# An antibody Fv against a putative phosphoglycerate mutase

The target was a putative phosphoglycerate mutase from Bacteroidales, possibly a single domain of it: MMELILSRHGETLENQQHILQGQLPGTLSPLGIAQAERLAEMLQEETIDNIVSSDLARSYNTAVAVARKHGLTPHPTPLLREMDWGIYTGKRLDDVDWTNLPPSVESLDALFQRAIDFIAYLKKNFSGQRVVAIGHGAFNRAIIAYLNGKKAIDMIDLPIMENTSCLRFTLVDDNQTV

The starting Fv had these heavy and light variable domains: VH: EVQLQESGPSLVKPSQTLSLTCSVTGDSITNNYWSWIRKFPGNKLEYMGYISFSGGTYYHPSLKSRISITRDTSKNQYYLQLNSVTTEDTATYYCASWSGSVWGAGTTVTVSS VL: DIVLTQSPATLSVTPGDSVSLSCRASQSVNTRLHWYQQKSHESPRLLIKYAKLLQSGIPSRFSGSGSGTDFTLSINSVETEDFGMYFCQQRYNNQFTFGGGTKLEIK

Co-folded model of the target and the binder:
Amino acid sequence: MMELILSRHGETLENQQHILQGQLPGTLSPLGIAQAERLAEMLQEETIDNIVSSDLARSYNTAVAVARKHGLTPHPTPLLREMDWGIYTGKRLDDVDWTNLPPSVESLDALFQRAIDFIAYLKKNFSGQRVVAIGHGAFNRAIIAYLNGKKAIDMIDLPIMENTSCLRFTLVDDNQTV
Amino acid sequence: EVQLQESGPSLVKPSQTLSLTCSVTGDSITNNYWSWIRKFPGNKLEYMGYISFSGGTYYHPSLKSRISITRDTSKNQYYLQLNSVTTEDTATYYCASWSGSVWGAGTTVTVSS
Amino acid sequence: DIVLTQSPATLSVTPGDSVSLSCRASQSVNTRLHWYQQKSHESPRLLIKYAKLLQSGIPSRFSGSGSGTDFTLSINSVETEDFGMYFCQQRYNNQFTFGGGTKLEIK
Repeated sequence: MMELILSRHGETLENQQHILQGQLPGTLSPLGIAQAERLAEMLQEETIDNIVSSDLARSYNTAVAVARKHGLTPHPTPLLREMDWGIYTGKRLDDVDWTNLPPSVESLDALFQRAIDFIAYLKKNFSGQRVVAIGHGAFNRAIIAYLNGKKAIDMIDLPIMENTSCLRFTLVDDNQTV
Repeated sequence: EVQLQESGPSLVKPSQTLSLTCSVTGDSITNNYWSWIRKFPGNKLEYMGYISFSGGTYYHPSLKSRISITRDTSKNQYYLQLNSVTTEDTATYYCASWSGSVWGAGTTVTVSS
Repeated sequence: DIVLTQSPATLSVTPGDSVSLSCRASQSVNTRLHWYQQKSHESPRLLIKYAKLLQSGIPSRFSGSGSGTDFTLSINSVETEDFGMYFCQQRYNNQFTFGGGTKLEIK
């Protein structure tokens, strides 16, 4: 059993305009830097055993702010990356046609499977720990849908998490019995 | 299964504050965004606003000066306040998940002297 | 502000007929257009998201089409349980607007 605190990286300029960054590194805005510092202060009084981020700069740099307060170094992983937006990268989120995603865009099924794989990664490497994971808007919806027993298509029914907001989950072992 | 239920007064006098409660079961209110919508006599629907994961709010611009949406995470409830009501606020009020996939049964509020 | 105009306001049909309900937006909403059904004394029920994605538990006789400004809800072989109000809603650019509704009634 482990405790997961799921958060989203601090704001980027593209976030203000609802512009999709996909798997580009991204740079925190001045507000995003401030959000990361407030997240670090909010979590400072908690016992945090490890911090996980995506390997994209906007996520890793947010995780560094939290890690500094706990004497930790973030564990980056490509498993926690944002949805690959393919040809939609640089476009507005509101202009995405969910009914006809181009082949260059990561499918909802692939994104959902990656969320399953990410949760399995956490259980394998951080059992018994309290872990902060700094993820991304669309990918965090896939995690939330999975952890709530939803299907892949149901993730589009969820709103995007606000930057540096937190959701908390208790993850049980897959083969845990009485 | 997620279920929502509105509660509050069925009659409010003009110039008073309308206060409604939405009770959520089957999910934590911190796991979604939650909305208030109303239906006027004559079958017109108006989206009023939502409350986010963090408790941040969005309000329809026409209501912005009079509306407040709040929550109590320990009770798994969120609330609507609408100040300075008039007879034009007579409607059936619904709470709903942000996507519109789950709705409460609705509560009819009449504003009259 | 984006205005949604639904037509016709009332549609009278016999069970077994196939029908189309129109929703027109004053400016493009891309595919951010959703359809609801509301029967007497019930809450709204989401039928279709993103113009054409049929929701779980909704009969396959319902379908949606369109993008941009012109959208259609189609019911193939109307059943008696289908009579009621139908609303479109758009969610483009953080605006949340409902159309005025179409009443589907028995002829």

Residues are numbered sequentially along each chain, not by an antibody scheme. The structures, and every verdict on whether binding rose, fell or held, came from computation rather than measurement.

The site comprised two stretches of the target. One, from Arg92 to Thr99, was a short helix and loop rich in aspartates, facing the light chain. The other began in a helix carrying Ile156 and Asp157, also within reach of the light chain, then ran beneath the heavy chain as a loop through Pro159 and Glu162 to a strand bearing Ser165 and Leu167. Each mutant was built on the current lead and compared with it, beginning with the starting Fv.

## The light framework at target Asp157

Light K49I was predicted to weaken binding greatly. Light Lys49, although a framework residue, lay against target Asp157 and formed a salt bridge with it. Isoleucine has no charge to offer a carboxylate, and the mutant could not be placed reliably on the target.

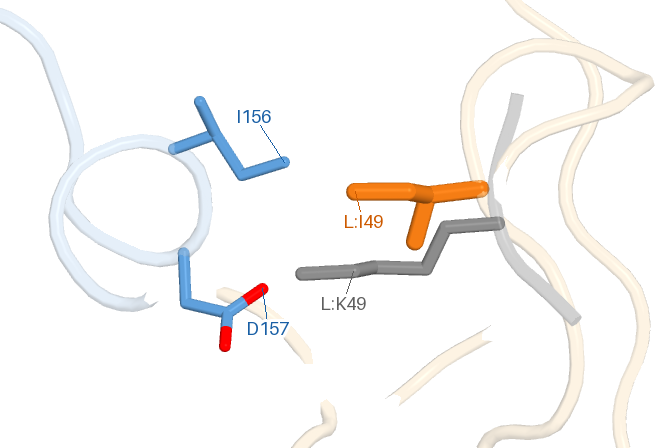
Light K49I beside target Ile156 and Asp157, with the old side chain gray, the new one orange and the target's residues blue. These views use one predicted model apiece and draw its polar contacts as dashes; the text counts only contacts that most of the models share.

With light K49L, the current lead remained by far the better predicted binder. Again no dependable complex emerged. Leucine lacks isoleucine's branch next to the backbone, so the lost salt bridge seemed a likelier cause than one awkward shape.

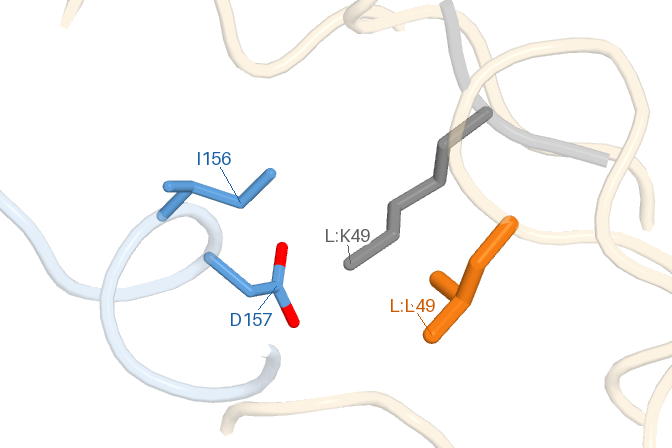
Light K49L beside target Ile156 and Asp157.

Light K49H also sharply decreased the expected affinity and left the binding mode unresolved. Histidine is polar, but shorter than lysine and mostly neutral at physiological pH. Together, these mutants suggested that target Asp157 needed a positive charge on a long, flexible arm.

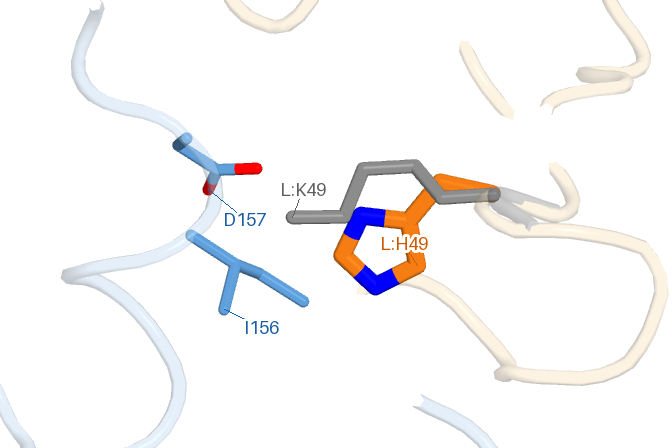
Light K49H, laid onto the earlier design's pose, near target Ile156 and Asp157.

## The heavy loops along target Asp157 to Glu162

Heavy S54N came out far behind the current lead in predicted binding. Heavy Ser54 had hydrogen-bonded to target Glu162, as had its neighbour Ser52. Asparagine can donate such a bond too, yet the mutant found no convincing placement. Perhaps only the compact hydroxyl fitted the geometry.

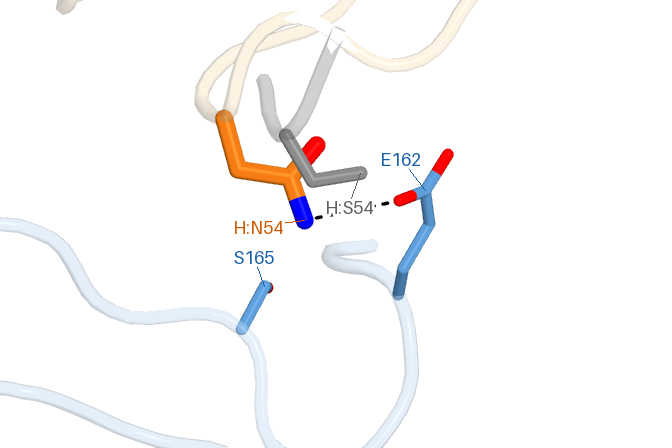
Heavy S54N near target Glu162 and Ser165.

Heavy Y33L was expected to fall well short of the current lead as a binder. Heavy Tyr33 rested against target Pro159 and hydrogen-bonded to the backbone of Ile160. Leucine keeps some hydrophobic bulk but has neither the flat ring that suits proline nor the hydroxyl. Either loss might explain why its complex was uncertain.

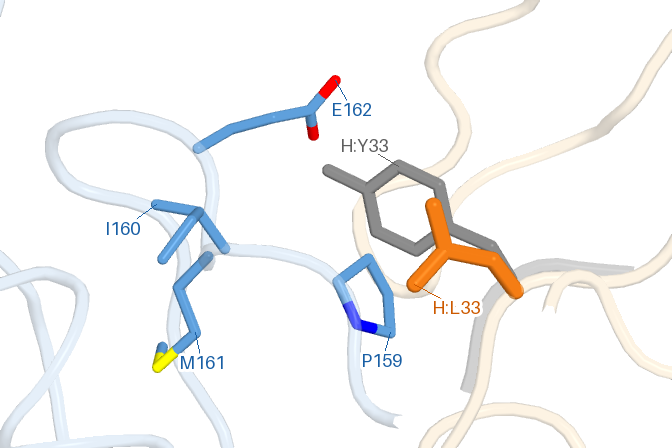
Heavy Y33L, laid onto the earlier design's pose, along target Pro159, Ile160, Met161 and Glu162.

Heavy S99W severely weakened modelled binding. The small Ser99 of CDR-H3 sat against target Asp157, the partner of light Lys49. The tryptophan mutant had no trustworthy docking arrangement, plausibly because there was no room for an indole.

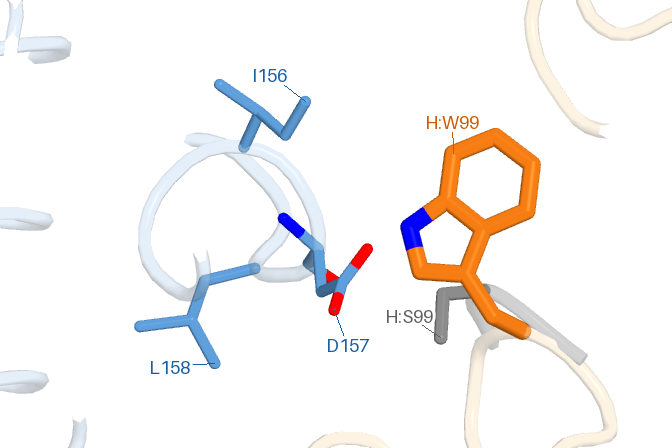
Heavy S99W near target Ile156, Asp157 and Leu158.

## The margins of CDR-L2 and CDR-H2

With light Q55N, the current lead was outperformed as a predicted binder. Neither the glutamine nor the shorter asparagine made lasting contact with the target, and light Lys52 actually lost its hydrogen bond to target Thr99. The contacts did not explain the gain, though an indirect effect on CDR-L2 was possible. This mutant became the current lead, and light Asn55 was carried forward.

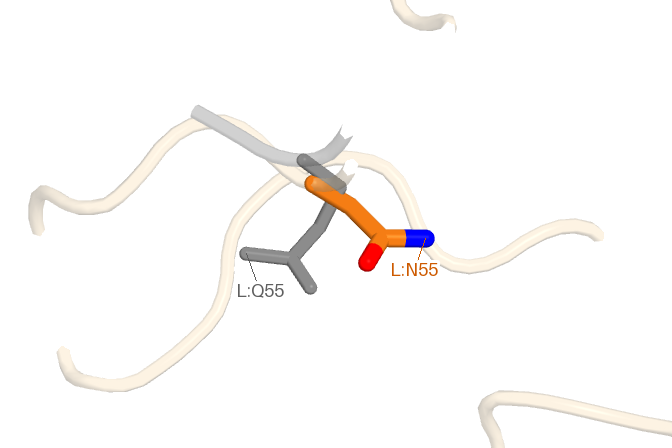
Light Q55N, with no target residue close enough to be drawn.

Heavy Y58E left the expected affinity about where it was. Neither tyrosine nor glutamate engaged the target consistently, which probably explained why so different a side chain was tolerated. The substitution was not kept.

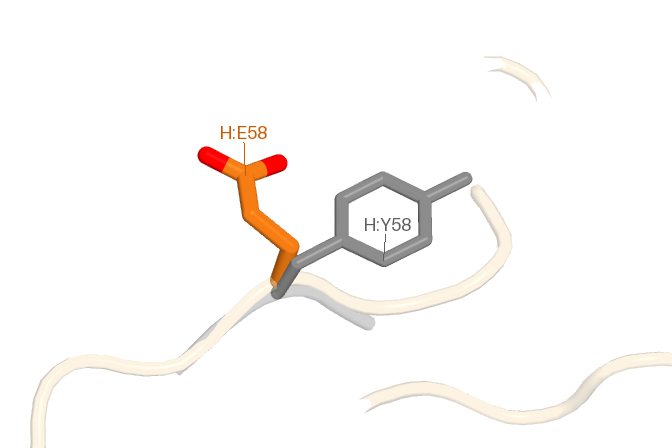
Heavy Y58E, with no target residue near enough to be shown.

## CDR-H3 and the neighbouring light loops

Heavy S99N finished far behind the current lead in computed binding. Asparagine still lay against target Asp157, as serine had, but the Fv shifted on the target. Taken with the tryptophan mutant, this suggested a tight spot where even modest extra bulk was costly.

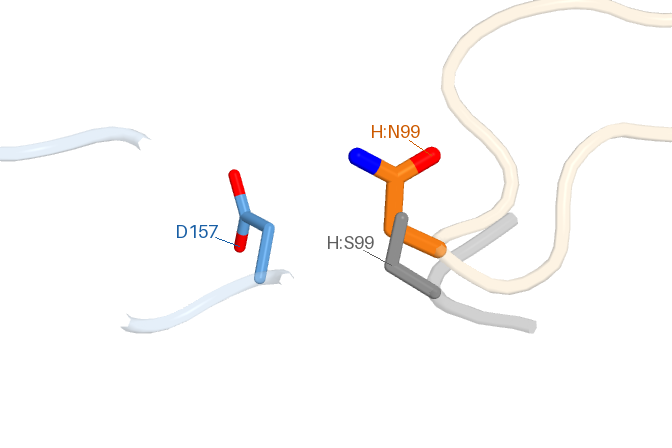
Heavy S99N beside target Asp157.

Heavy N32L + light Y50S was expected to bind much less well than the current lead. Heavy Asn32 had only grazed target Pro159. Light Tyr50 had bridged both stretches of the site, contacting target Trp98 and Ile156 and hydrogen-bonding to the Ile156 backbone. No reliable complex was obtained. Shrinking that ring to serine was the more obvious suspect, but the two substitutions were not separated.

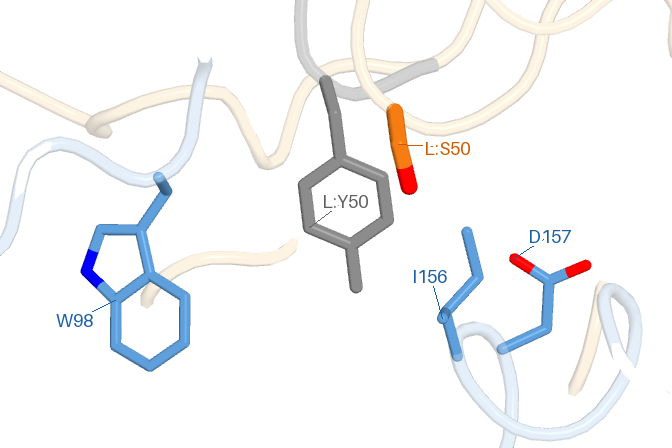
Light Y50S near target Trp98, Ile156 and Asp157.

Light T31F was predicted to weaken binding drastically. Light Thr31 nestled against target Asp97, and with phenylalanine the Fv had no well-defined position. A large apolar ring may have crowded the loop or shielded the carboxylate from water.

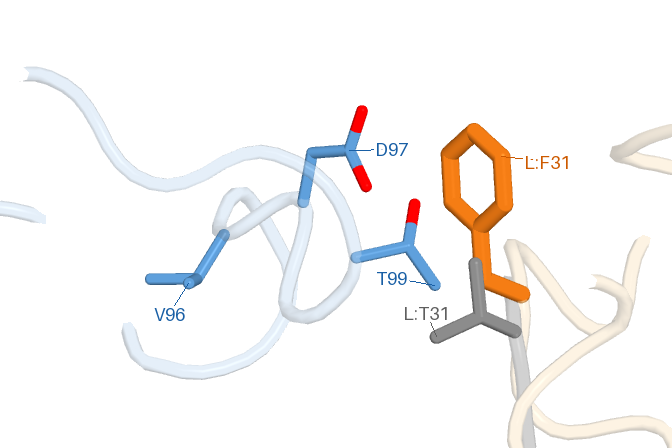
Light T31F near target Val96, Asp97 and Thr99.

After heavy W98H + S99A, the current lead was still the better predicted binder. Heavy Trp98 had covered target Leu158 and Pro159, whereas histidine merely brushed Pro159. Alanine likewise kept only a glancing contact with target Asp157. Both smaller side chains thinned the packing, and their shares of the loss could not be told apart.

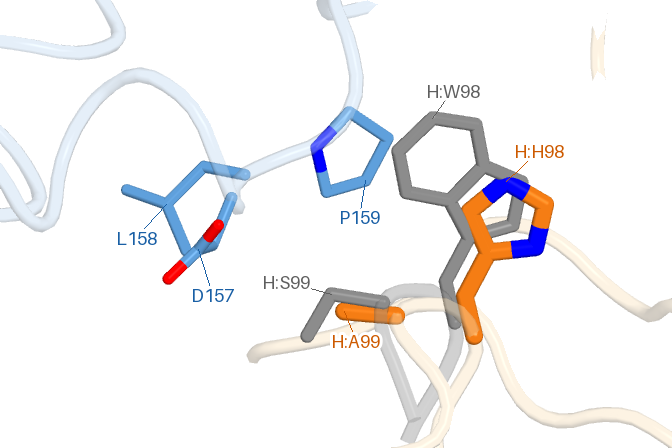
Heavy W98H + S99A facing target Asp157, Leu158 and Pro159.

Heavy W98V decreased the expected affinity steeply, and no credible bound arrangement remained. Valine is hydrophobic but short, so the target's Leu158 and Pro159 probably needed the reach and broad face of the indole. The milder loss in the histidine-containing mutant was consistent with that reading.

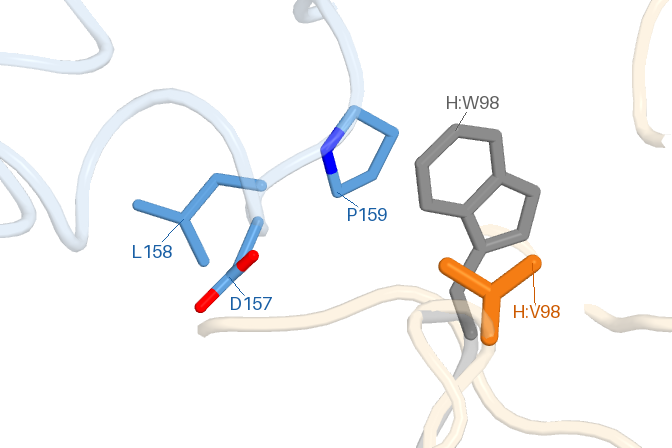
Heavy W98V, laid onto the earlier design's pose, facing target Asp157, Leu158 and Pro159.

## Target Glu162 and the Arg92 to Val96 segment

Heavy F53D + light N93L came out ahead of the current lead in predicted binding. Heavy Phe53 had lain across target Pro159, Met161 and Leu167. Aspartate exchanged that apolar contact for hydrogen bonds to target Ser165 and the backbone of Glu162, despite approaching Glu162's like charge. Heavy Ser52 and Ser54 also gained close contact with Glu162.

On the light chain, Leu93 kept the backbone hydrogen bond that Asn93 had made to target Asp94, and added packing against Asp94 and Arg92, whose long aliphatic stem can suit a leucine. Either substitution, or both, could have produced the gain. Both were carried forward in the new current lead.

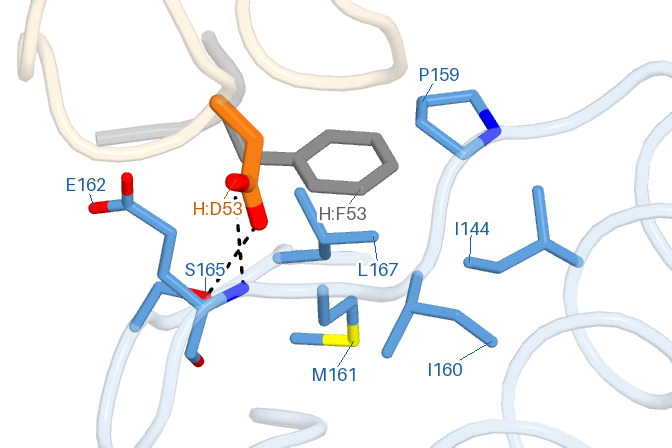
Heavy F53D among target Pro159, Met161, Glu162, Ser165 and Leu167.

Heavy N31D + light R32L was expected to fall far short of the current lead in binding. Heavy Asn31 had scarcely reached target Leu167. Light Arg32, by contrast, lay against target Asp94, formed a salt bridge with it, and hydrogen-bonded to the backbone of Leu93, Asp94 and Val96. Leucine can supply none of those polar interactions, and the mutant could not be docked with any certainty. The added heavy-chain charge might also have contributed.

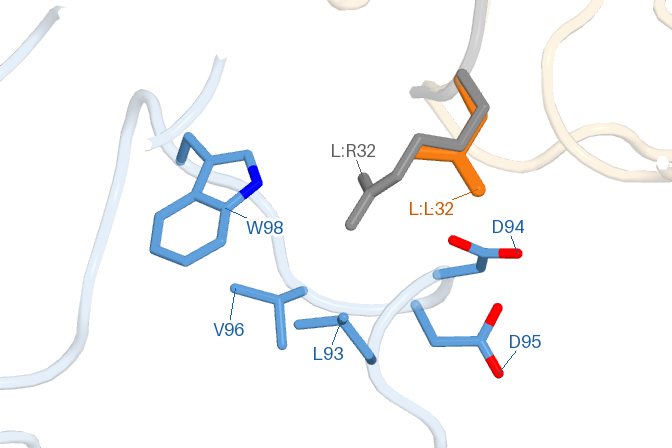
Light R32L, laid onto the earlier design's pose, near target Leu93, Asp94, Asp95, Val96 and Trp98.

Light R32Q greatly weakened predicted binding. Glutamine retained only a faint contact with target Asp94, without the salt bridge or backbone hydrogen bonds. Light Tyr92 also lost its packing against target Asp95, as did light Leu93 against target Arg92. Replacing the arginine alone was thus enough for a large loss, suggesting that its guanidinium organised this whole corner.

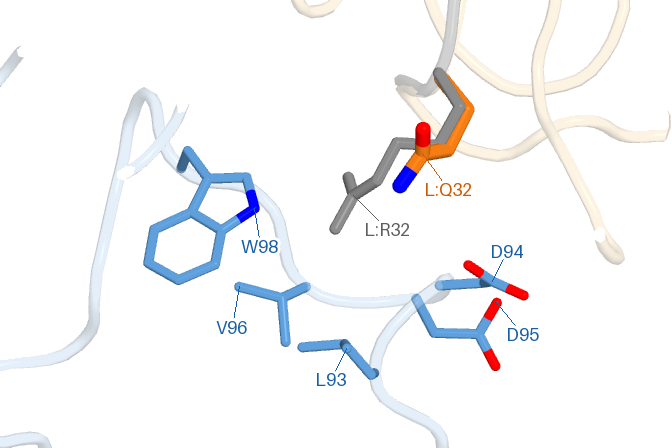
Light R32Q near target Leu93, Asp94, Asp95, Val96 and Trp98.

## The resulting Fv

The best design carried heavy F53D + light Q55N + light N93L. It was predicted to bind far better than the starting Fv, with a confidently modelled interface.

Its sequences were: VH: EVQLQESGPSLVKPSQTLSLTCSVTGDSITNNYWSWIRKFPGNKLEYMGYISDSGGTYYHPSLKSRISITRDTSKNQYYLQLNSVTTEDTATYYCASWSGSVWGAGTTVTVSS VL: DIVLTQSPATLSVTPGDSVSLSCRASQSVNTRLHWYQQKSHESPRLLIKYAKLLNSGIPSRFSGSGSGTDFTLSINSVETEDFGMYFCQQRYLNQFTFGGGTKLEIK

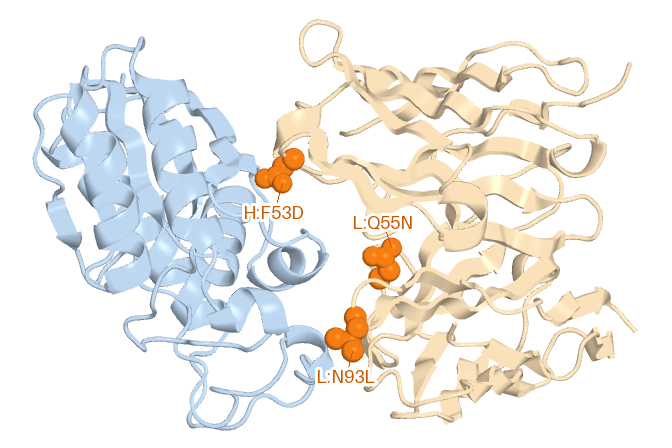
The whole final complex, with the target pale blue, the binder pale orange and the side chains that differ from the start as orange spheres.

## What this target wants from a binder

The predictions favored long, positively charged side chains opposite the target's aspartates: light Arg32 at Asp94 and its surrounding backbone, and light Lys49 at Asp157. They favored aromatic rings at heavy Tyr33 and Trp98 over target Pro159, and probably at light Tyr50 against target Trp98 and Ile156. Small hydroxyl-bearing residues suited heavy 54, heavy 99 and light 31, each facing a target carboxylate.

Predicted gains came from heavy Asp53 and light Leu93 as a pair, and from light Asn55 for reasons that remained unclear. The modelling argued against neutralising either basic anchor, trimming the rings over Pro159, or enlarging the small polar residues.